# A nanobody against Clp, change by change

A leucine one step from the end of the target chain meets two nanobody loops at once. The target is the CRP-like protein Clp from Xanthomonadaceae, and the site also takes in helices and a strand. All structures and binding effects here are computed predictions, with no experimental measurement behind them.

Target sequence: MRNADNVNTSHTGGSKDSGSQPVDHRHQGNRILEAKQSGVIPDELLAQLAARGQTRAYAKNEQLIAEGEVSDTLFVLVAGQCKVFTQDERGRELVYNVLKPGELFGELLLDGGVRSASVRATTQVECILIDQALARSMIQSFPAFAELLIFKLIERVRHSTQLIRGLALTDVFARTVALLEREAVVEEGTRVIPAALTQQEIANRVGATREMINHVVGNLVADGFLVRDGRRRFSITRPLPRLG

Starting nanobody: EVQLVESGGGVVQPGGSLRLSCAASGFAFKFLAMYWYRQAAGIERELIASISNSGDTDYVDSVKGRFTISRDNSENTMYLQMNSLRAEDTGLYYCAKATLPLAPPRNVWPSDIGVWGQGTLVTVSS

This is the structural model for those sequences.
């Protein structure tokens, strides 16, 4: 529910300093200028969002989104800065992102899901709030808004894909190192990899592609952890590394 | 133990140059993207340059054309060559490594950062 949007309760001694109080058009115009200068949202679309959405101010350190809450509100940061973060099991903050004027956030929850991270103002902040009904209306009325959302989602998918690839390499690297160290045989004070343990055989036993194993073994050779002894066998020169 | 040690900071006049180094140890350096961050007084650290494991780079607009990030995988060292320095470049410079291998140089999220160095101070003053 929207908080009161004026302070006409001065006759009653009440206050409406919380919630969606409209701002002066000149004030709002100046704040939108900061967002326009970012170039993140096309000027025409930003103007439509400002005209249709509700503007709300947040004080420094005020929380805009709490991790785990159920909500369907999108935000456009008009002025100030926010951080996107979560807390680990010890209560330490892990900052995912810093949001600047012109950025849209909260979009992953258009389906009514729970918030995956918290957002807190690091300065005084002003946002345009866009509820689910307005967001759906904007998608239907302004193809540019739908396109903005689609490109933002594409960026998130690309990032997630790169994370998955990194995790997969990390796992394959660790299993390859463990296999090589386990299978090495000491010959005259040197740890030697049996010739039968070919790159293809390593791939089979680790459950990875030959190409992935080639990358891992190639790295170990290039860094001098594995050296050929002239008989097409590898020797381990020092304890094999962790990837990261 | 994973360690990142920055060096090369100092005091320089506007228009001058500095080269920062980040010596890395304890991990397979060549698979990891590396980053330079800058922290000016009273503001949060900001990413200024990144370099992928394969040497692809990205920069924020304020340093493009003036700063060059590079890496030497044989020495496990990343560099930042800073030219045409300005007063606004004053700050504490941190190197950082990606949490996961194969990270691209663009679309870097704070959670992508695994380990930080201690920082090296750069002061640009007349």
């Amino acid at each position: 529910m929207r908080n009161a949007d004026n302070v006409n309760t001065s006759h009653t001694g009440g206050s409406k300093d919380s919630g969606s109080q409209p701002v002066d058009h000149r004030h709002q115009g100046n704040r939108i200028l900061e967002a326009k200068q970012s170039g993140v949202i096309p000027d025409e679309l930003l103007a439509q969002l400002a005209a249709r959405g509700q503007t709300r101010a947040y004080a420094k350190n005020e929380q805009l989104i709490a991790e785990g809450e159920v909500s369907d509100t999108l935000f456009v940061l008009v002025a100030g800065q926010c951080k996107v973060f979560t807390q680990d099991e010890r209560g330490r903050e892990l900052v995912y992102n810093v949001l600047k004027p012109g950025e849209l956030f909260g979009e992953l929850l258009l389906d009514g899901g729970v918030r995956s991270a918290s957002v807190r103002a690091t300065t005084q902040v002003e946002c345009i709030l866009i509820d689910q009904a307005l967001a759906r209306s904007m998608i239907q009325s302004f193809p540019a808004f739908a396109e903005l959302l689609i490109f933002k989602l594409i960026e998130r998918v690309r990032h997630s894909t790169q994370l998955i690839r990194g995790l997969a390499l990390t796992d394959v690297f660790a299993r390859t190192v463990a296999l090589l160290e386990r299978e090495a045989v000491v010959e005259e004070g040197t740890r030697v990899i049996p010739a039968a343990l070919t790159q293809q055989e390593i791939a089979n036993r680790v459950g990875a592609t030959r190409e992935m194993i080639n990358h891992v073994v190639g790295n170990l050779v290039a860094d001098g952890f594995l050296v050929r002894d002239g008989r097409r066998r590898f020797s381990i020169t020092r304890p094999l590394p962790r990837l990261g | 133990e994973v360690q990142l040690v920055e060096s090369g900071g100092g005091v320089v006049q506007p228009g001058g140059s500095l080269r920062l180094s980040c010596a890395a140890s304890g991990f397979a350096f060549k698979f990891l993207a590396m980053y330079w961050y800058r922290q000016a007084a009273g503001i949060e650290r900001e990413l200024i340059a990144s370099i992928s494991n394969s040497g692809d780079t990205d920069y924020v607009d304020s340093v493009k054309g003036r700063f060059t990030i590079s890496r030497d995988n044989s020495e496990n060292t990343m560099y930042l060559q800073m030219n045409s320095l300005r007063a606004e470049d004053t700050g504490l410079y941190y190197c950082a490594k990606a949490t996961l291998p194969l990270a691209p140089p663009r679309n870097v999220w704070p959670s992508d950062i695994g380990v930080w160095g201690q920082g090296t101070l750069v002061t640009v003053s007349s």

Numbering runs sequentially along each chain, without an antibody scheme. The binder's CDR1 loop lies against target Asn219 and Leu243, while CDR3 spans Leu243, the helical stretch from Glu155 to Leu169, and the strand around Tyr96. Every change is in the binder. Each mutant is compared with the reference, the best design so far, initially the starting nanobody.

## Lys30Ser and Asp112Trp

What happens when Lys30Ser and Asp112Trp remove two charges?

Prediction: The mutant is less likely to bind, by the model. In the reference, Lys30 rests against target Asn219 and Asp112 hydrogen-bonds to target His159. The mutant cannot be placed reliably, and neither change can be singled out.

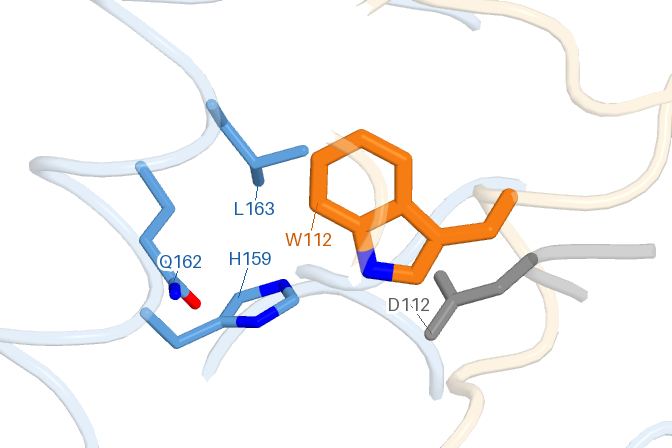
Asp112Trp near target His159, Gln162 and Leu163, with the old side chain gray, the new one orange and target residues blue. Dashes in these pictures mark polar contacts in a single prediction; the text counts only contacts that most of the models share.

## Trp109His and Ser111Val

How does CDR3 respond to Trp109His with Ser111Val?

Prediction: The pair is predicted to weaken binding greatly. Trp109 normally lies against target Arg156 and His159, and Ser111 makes a backbone hydrogen bond with target Val95. No dependable pose emerges; a smaller ring or a branched side chain beside the strand could be responsible.

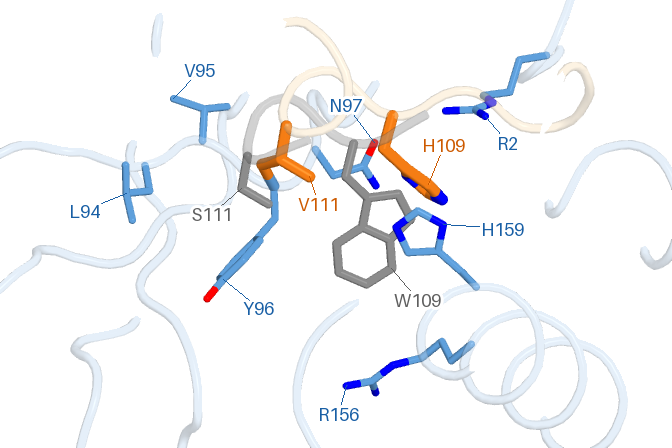
Trp109His and Ser111Val with target Val95, Tyr96, Arg156 and His159.

## Phe31His

What does the more polar ring of Phe31His do in CDR1?

Prediction: By the model, binding becomes far less likely. Phe31 contacts target Leu169, Asn219 and Leu243. Histidine probably suits those leucines poorly, though the mutant's placement is uncertain.

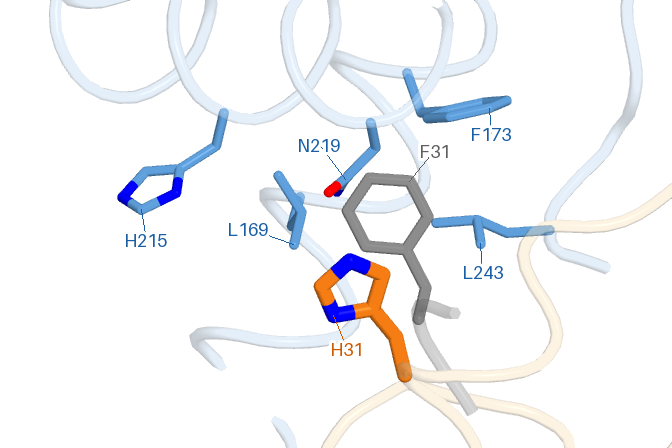
Phe31His among target Leu169, Phe173, Asn219 and Leu243.

## Pro110Met

What follows when Pro110Met replaces a CDR3 proline?

Prediction: This mutant is predicted to bind more tightly and becomes the reference. Proline sits against target Val95, Tyr96 and Asn97. Methionine keeps the Val95 contact and hydrogen-bonds through its backbone to the other two. The pose shifts, binder Ser111 gains a backbone bond to target Tyr96, and binder framework residue Glu44 reaches target Val98. Proline is rigid and lacks a backbone NH, so replacing it plausibly eases pairing with the strand.

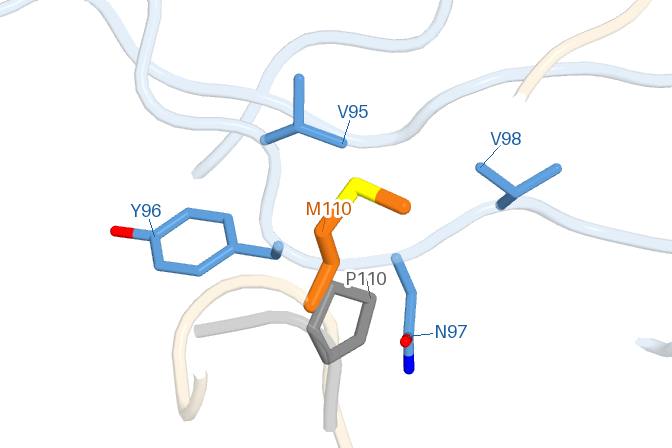
Pro110Met along target Val95, Tyr96, Asn97 and Val98.

## Leu32Lys and Leu100Ile

How do Leu32Lys and Leu100Ile fare together?

Prediction: The model makes this mutant much less likely to bind. Leu32 in CDR1 only grazes target Leu243, whereas Leu100 in CDR3 nestles against target Leu163, Gly166 and Leu167. Either the new charge or the altered branching may interfere, but there is no trustworthy pose to consult.

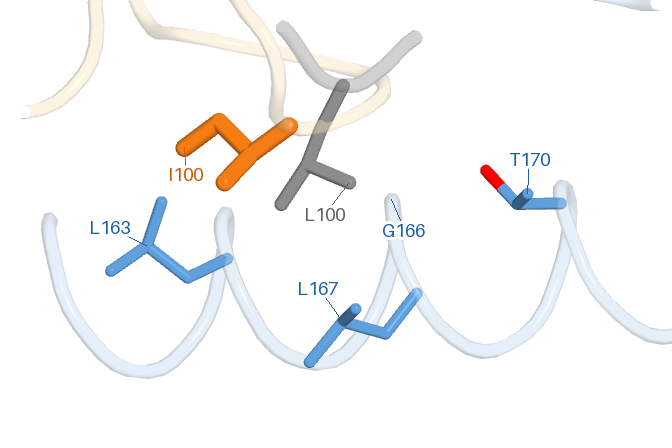
Leu100Ile, overlaid on the reference pose, by target Leu163, Gly166 and Leu167.

## Leu100Arg

What is the effect of adding a charge with Leu100Arg?

Prediction: Binding is predicted to be far weaker. Leucine matches the nonpolar helix surface of target Leu163, Gly166 and Leu167. Arginine yields no settled arrangement, perhaps because it fits that patch in neither shape nor polarity.

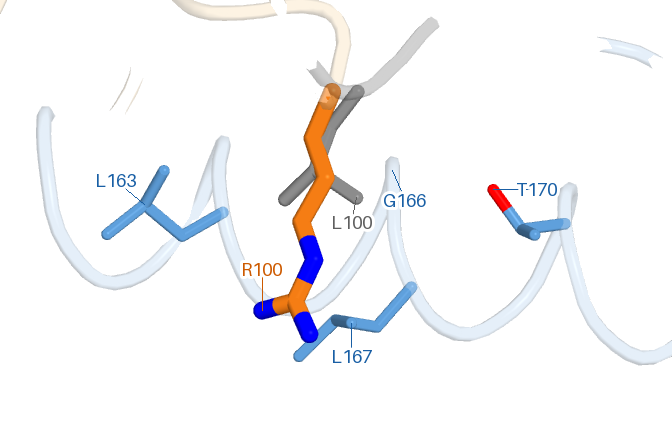
Leu100Arg, overlaid on the reference pose, facing target Leu163, Gly166 and Leu167.

## Pro101Phe

How does an aromatic ring from Pro101Phe affect CDR3?

Prediction: The change is predicted to weaken binding. Proline touches target Gly166, Leu169 and Leu243. Phenylalanine leaves Gly166 and adds Thr170, Phe173, Val216 and Asn219, but the pose moves. Despite gains elsewhere, binder Lys30, Phe31 and Leu100 lose target Asn219, Leu169 and Leu163 respectively, which may outweigh the new contacts.

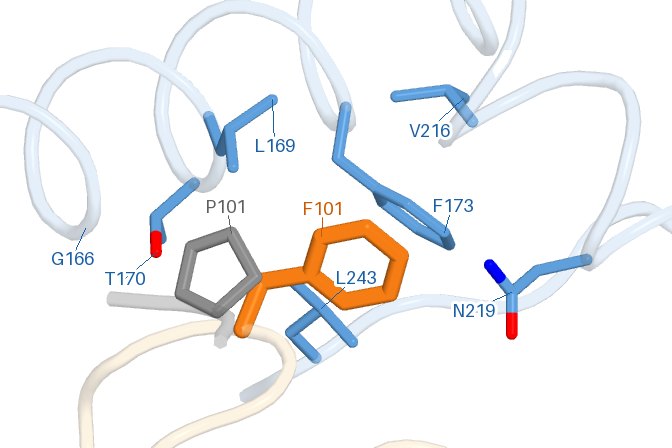
Pro101Phe among target Leu169, Thr170, Phe173, Val216 and Leu243.

## Trp109Asn

What if Trp109Asn trades a ring for an amide?

Prediction: This mutant is far less likely to bind, by the model. Tryptophan spans target Asn97, Arg156 and His159 in the reference. Asparagine probably cannot cover that surface, although its own contacts remain unresolved.

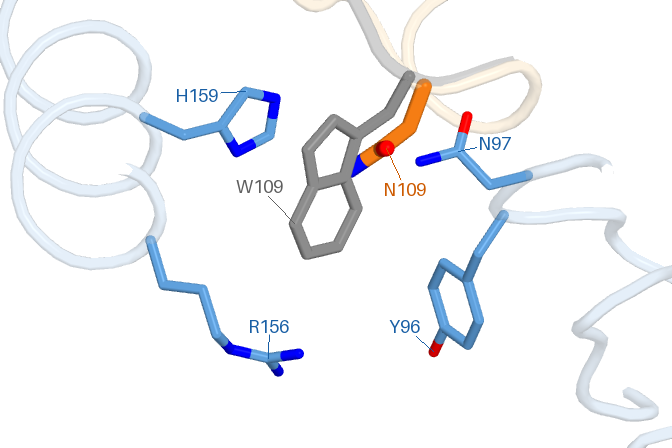
Trp109Asn, overlaid on the reference pose, near target Asn97, Arg156 and His159.

## Lys30Arg

Does Lys30Arg, which keeps the positive charge, alter binding?

Prediction: It is predicted to strengthen binding, and joins Pro110Met in the reference. Lysine contacts only target Asn219. Arginine also reaches Ala222 and forms a salt bridge with Asp223 on that helix, probably helped by its longer reach and broader charged group.

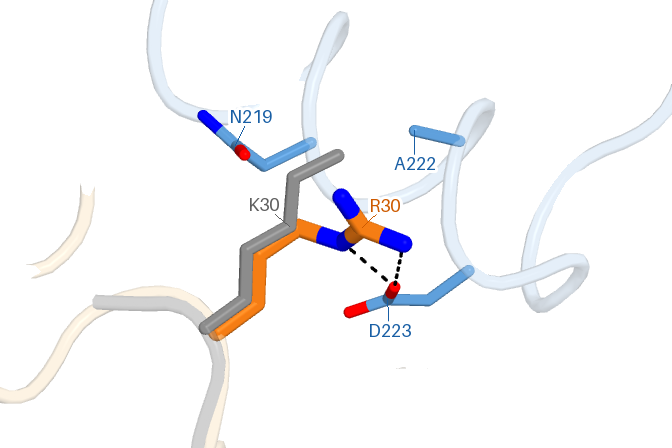
Lys30Arg beside target Asn219, Ala222 and Asp223.

## Leu32Tyr and Ser111Gly

What comes of combining Leu32Tyr with Ser111Gly?

Prediction: The mutant is predicted to bind much more weakly. Tyr32 turns a glancing contact with target Leu243 into a hydrogen bond and also touches Gly244. Gly111 keeps its backbone bond to target Tyr96 but loses the packing there and the bond to Val95. Flexible glycine may loosen the strand pairing, though its effect is not isolated.

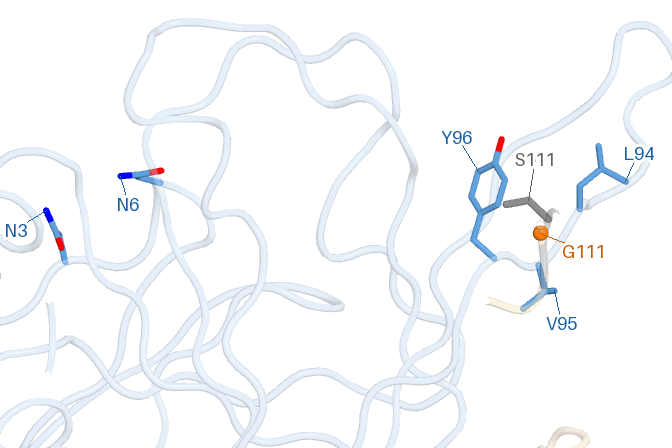
Ser111Gly beside target Leu94, Val95 and Tyr96.

## Arg30Trp and Leu100Tyr

How does the site receive two aromatics, Arg30Trp and Leu100Tyr?

Prediction: Together they are predicted to weaken binding sharply. Trp30 gains target Phe173, Leu220 and Phe225, but the Asp223 salt bridge gives way to a hydrogen bond. Tyr100 loses target Leu167, and binder Ala28 and Pro101 stop packing against target Leu243. Either change could carry the cost.

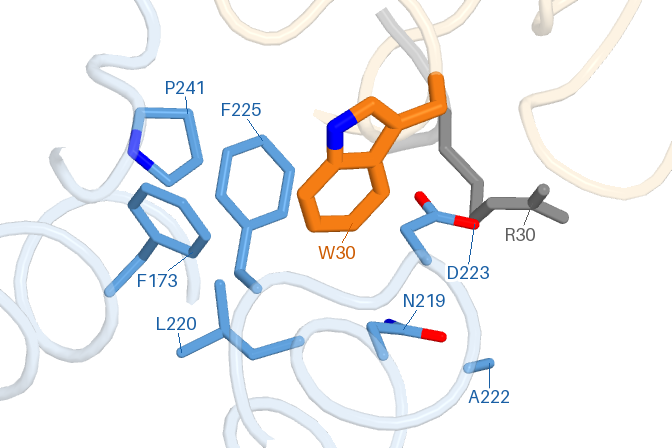
Arg30Trp among target Phe173, Asn219, Leu220, Asp223 and Phe225.

## Ser111Tyr

What does Ser111Tyr do beside the target strand?

Prediction: Much weaker binding is expected. Tyrosine still touches target Tyr96, but serine's backbone bonds to Val95 and Tyr96 disappear, as does the bond from binder Met110 to target Asn97. The bulky ring appears to disrupt backbone pairing.

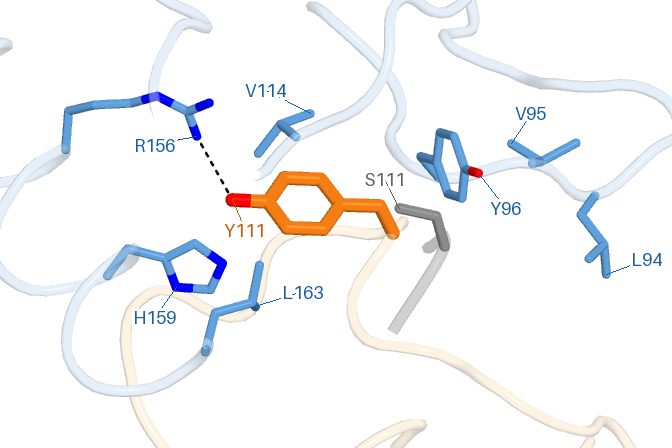
Ser111Tyr with target Val95, Tyr96, Arg156 and His159.

## Phe31Leu and Thr99Lys

Where do Phe31Leu and Thr99Lys leave the design?

Prediction: The mutant is predicted to bind more tightly, so both changes enter the reference. Leu31 retains target Phe173, His215, Asn219 and Leu243 while giving up Leu169. Lys99 in CDR3 just brushes target Gly244, where threonine has no steady contact. Binder Phe27 gains target Gly244, and binder Ala28 moves its backbone bond from target Arg242 to Leu243, though some packing is lost elsewhere. The contacts do not reveal which change helps.

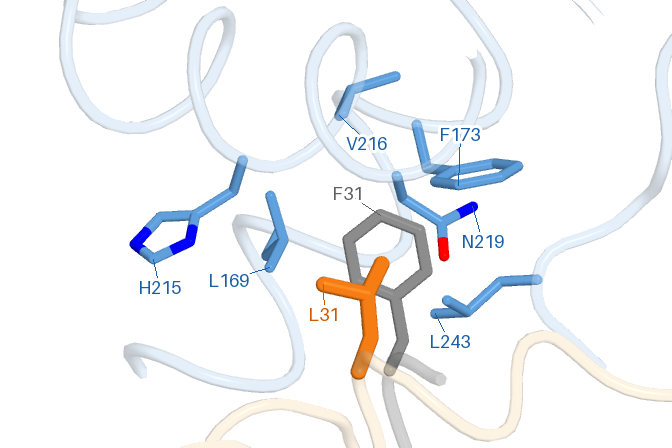
Phe31Leu among target Leu169, Phe173, His215, Asn219 and Leu243.

## Leu100Tyr and Leu102Phe

What happens when Leu100Tyr and Leu102Phe enlarge two CDR3 leucines?

Prediction: This pair is predicted to weaken binding. Tyr100 again loses target Leu167. Phe102 keeps target Leu169 but exchanges Arg165 and His215 for Asn219. Binder Ala28 also loses its hold on target Leu243, suggesting that added bulk in CDR3 disturbs CDR1.

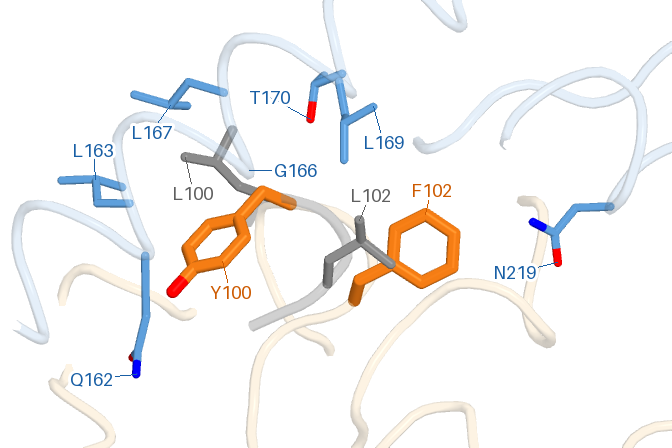
Leu100Tyr and Leu102Phe with target Leu163, Gly166, Leu167, Leu169 and Asn219.

## Pro101Trp

How does the double ring of Pro101Trp fare?

Prediction: By the model, the mutant is much less likely to bind. Compact proline fits against target Gly166, Leu169 and Leu243. Tryptophan gives no convincing pose and, like phenylalanine, may be too large here.

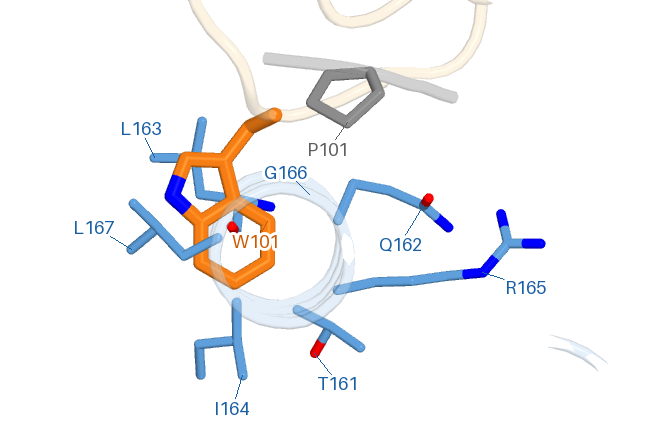
Pro101Trp, overlaid on the reference pose, near target Gln162, Arg165 and Gly166.

## Ala28Thr and Trp109Leu

What results from pairing Ala28Thr with Trp109Leu?

Prediction: Binding is far less likely in the model. Ala28 bonds to the backbone of target Leu243, and Trp109 covers target Asn97, Arg156 and His159. The mutant's geometry is uncertain. Trp109Asn suggests that losing tryptophan could suffice, but threonine may contribute.

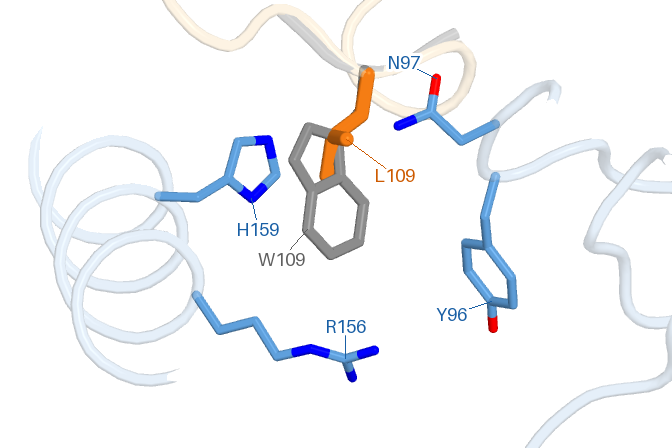
Trp109Leu, overlaid on the reference pose, beside target Asn97, Arg156 and His159.

## Leu100Phe

What does a nonpolar ring from Leu100Phe do at the helix?

Prediction: It is predicted to weaken binding greatly. Phenylalanine keeps target Gly166 and Leu167 but loses Leu163. Binder Ala28 loses its bond to target Leu243, and binder Leu102 leaves target Arg165. Shape seems to matter here as well as hydrophobicity.

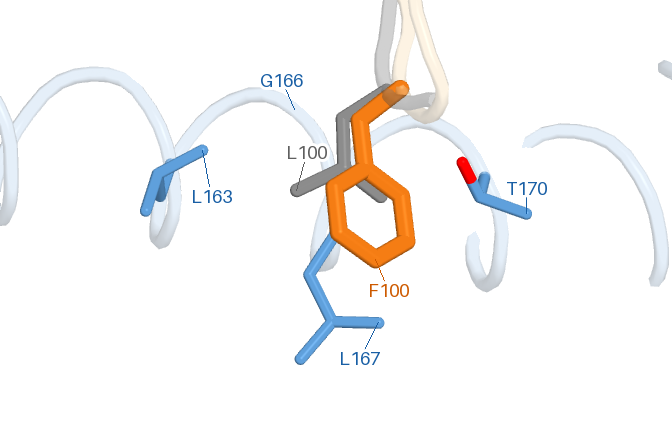
Leu100Phe against target Leu163, Gly166, Leu167 and Thr170.

## Lys30Arg, Phe31Leu, Thr99Lys and Pro110Met together

The best design overall carries these four changes. It is predicted to bind far more tightly than the start, with a confidently modelled interface.

Final nanobody: EVQLVESGGGVVQPGGSLRLSCAASGFAFRLLAMYWYRQAAGIERELIASISNSGDTDYVDSVKGRFTISRDNSENTMYLQMNSLRAEDTGLYYCAKAKLPLAPPRNVWMSDIGVWGQGTLVTVSS

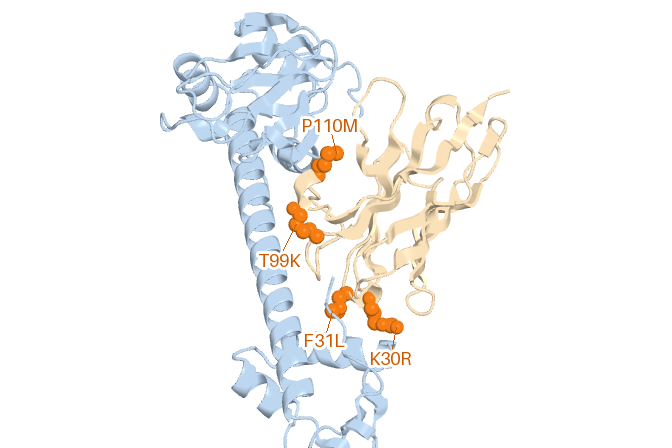
The whole final complex, with the target pale blue, the binder pale orange and side chains that differ from the start as orange spheres.

## What Clp wants from a binder

Along the target strand, the predictions favor backbone pairing with Val95 and Tyr96, supplied by binder Met110 and the small Ser111. Nearby, they favor keeping the binder's broad Trp109 ring against target Arg156 and His159. Binder Asp112 also bonds to that histidine, though it is never changed alone.

On the helical patch from target Leu163 to Leu169, the favored binder has leucine at 100, compact proline at 101 and, less certainly, leucine at 102. In CDR1, it uses Arg30 to reach target Asp223, nonpolar Leu31 (tested only with Lys99) to meet target Phe173 and Leu243, and the Ala28 backbone to bond with that same leucine.

The predictions argue against binder proline at 110, histidine at 31, arginine at 100, aromatics at 100 or 101, smaller residues at 109 and bulk at 111. Extra contacts seem to offer little when they displace the existing fit.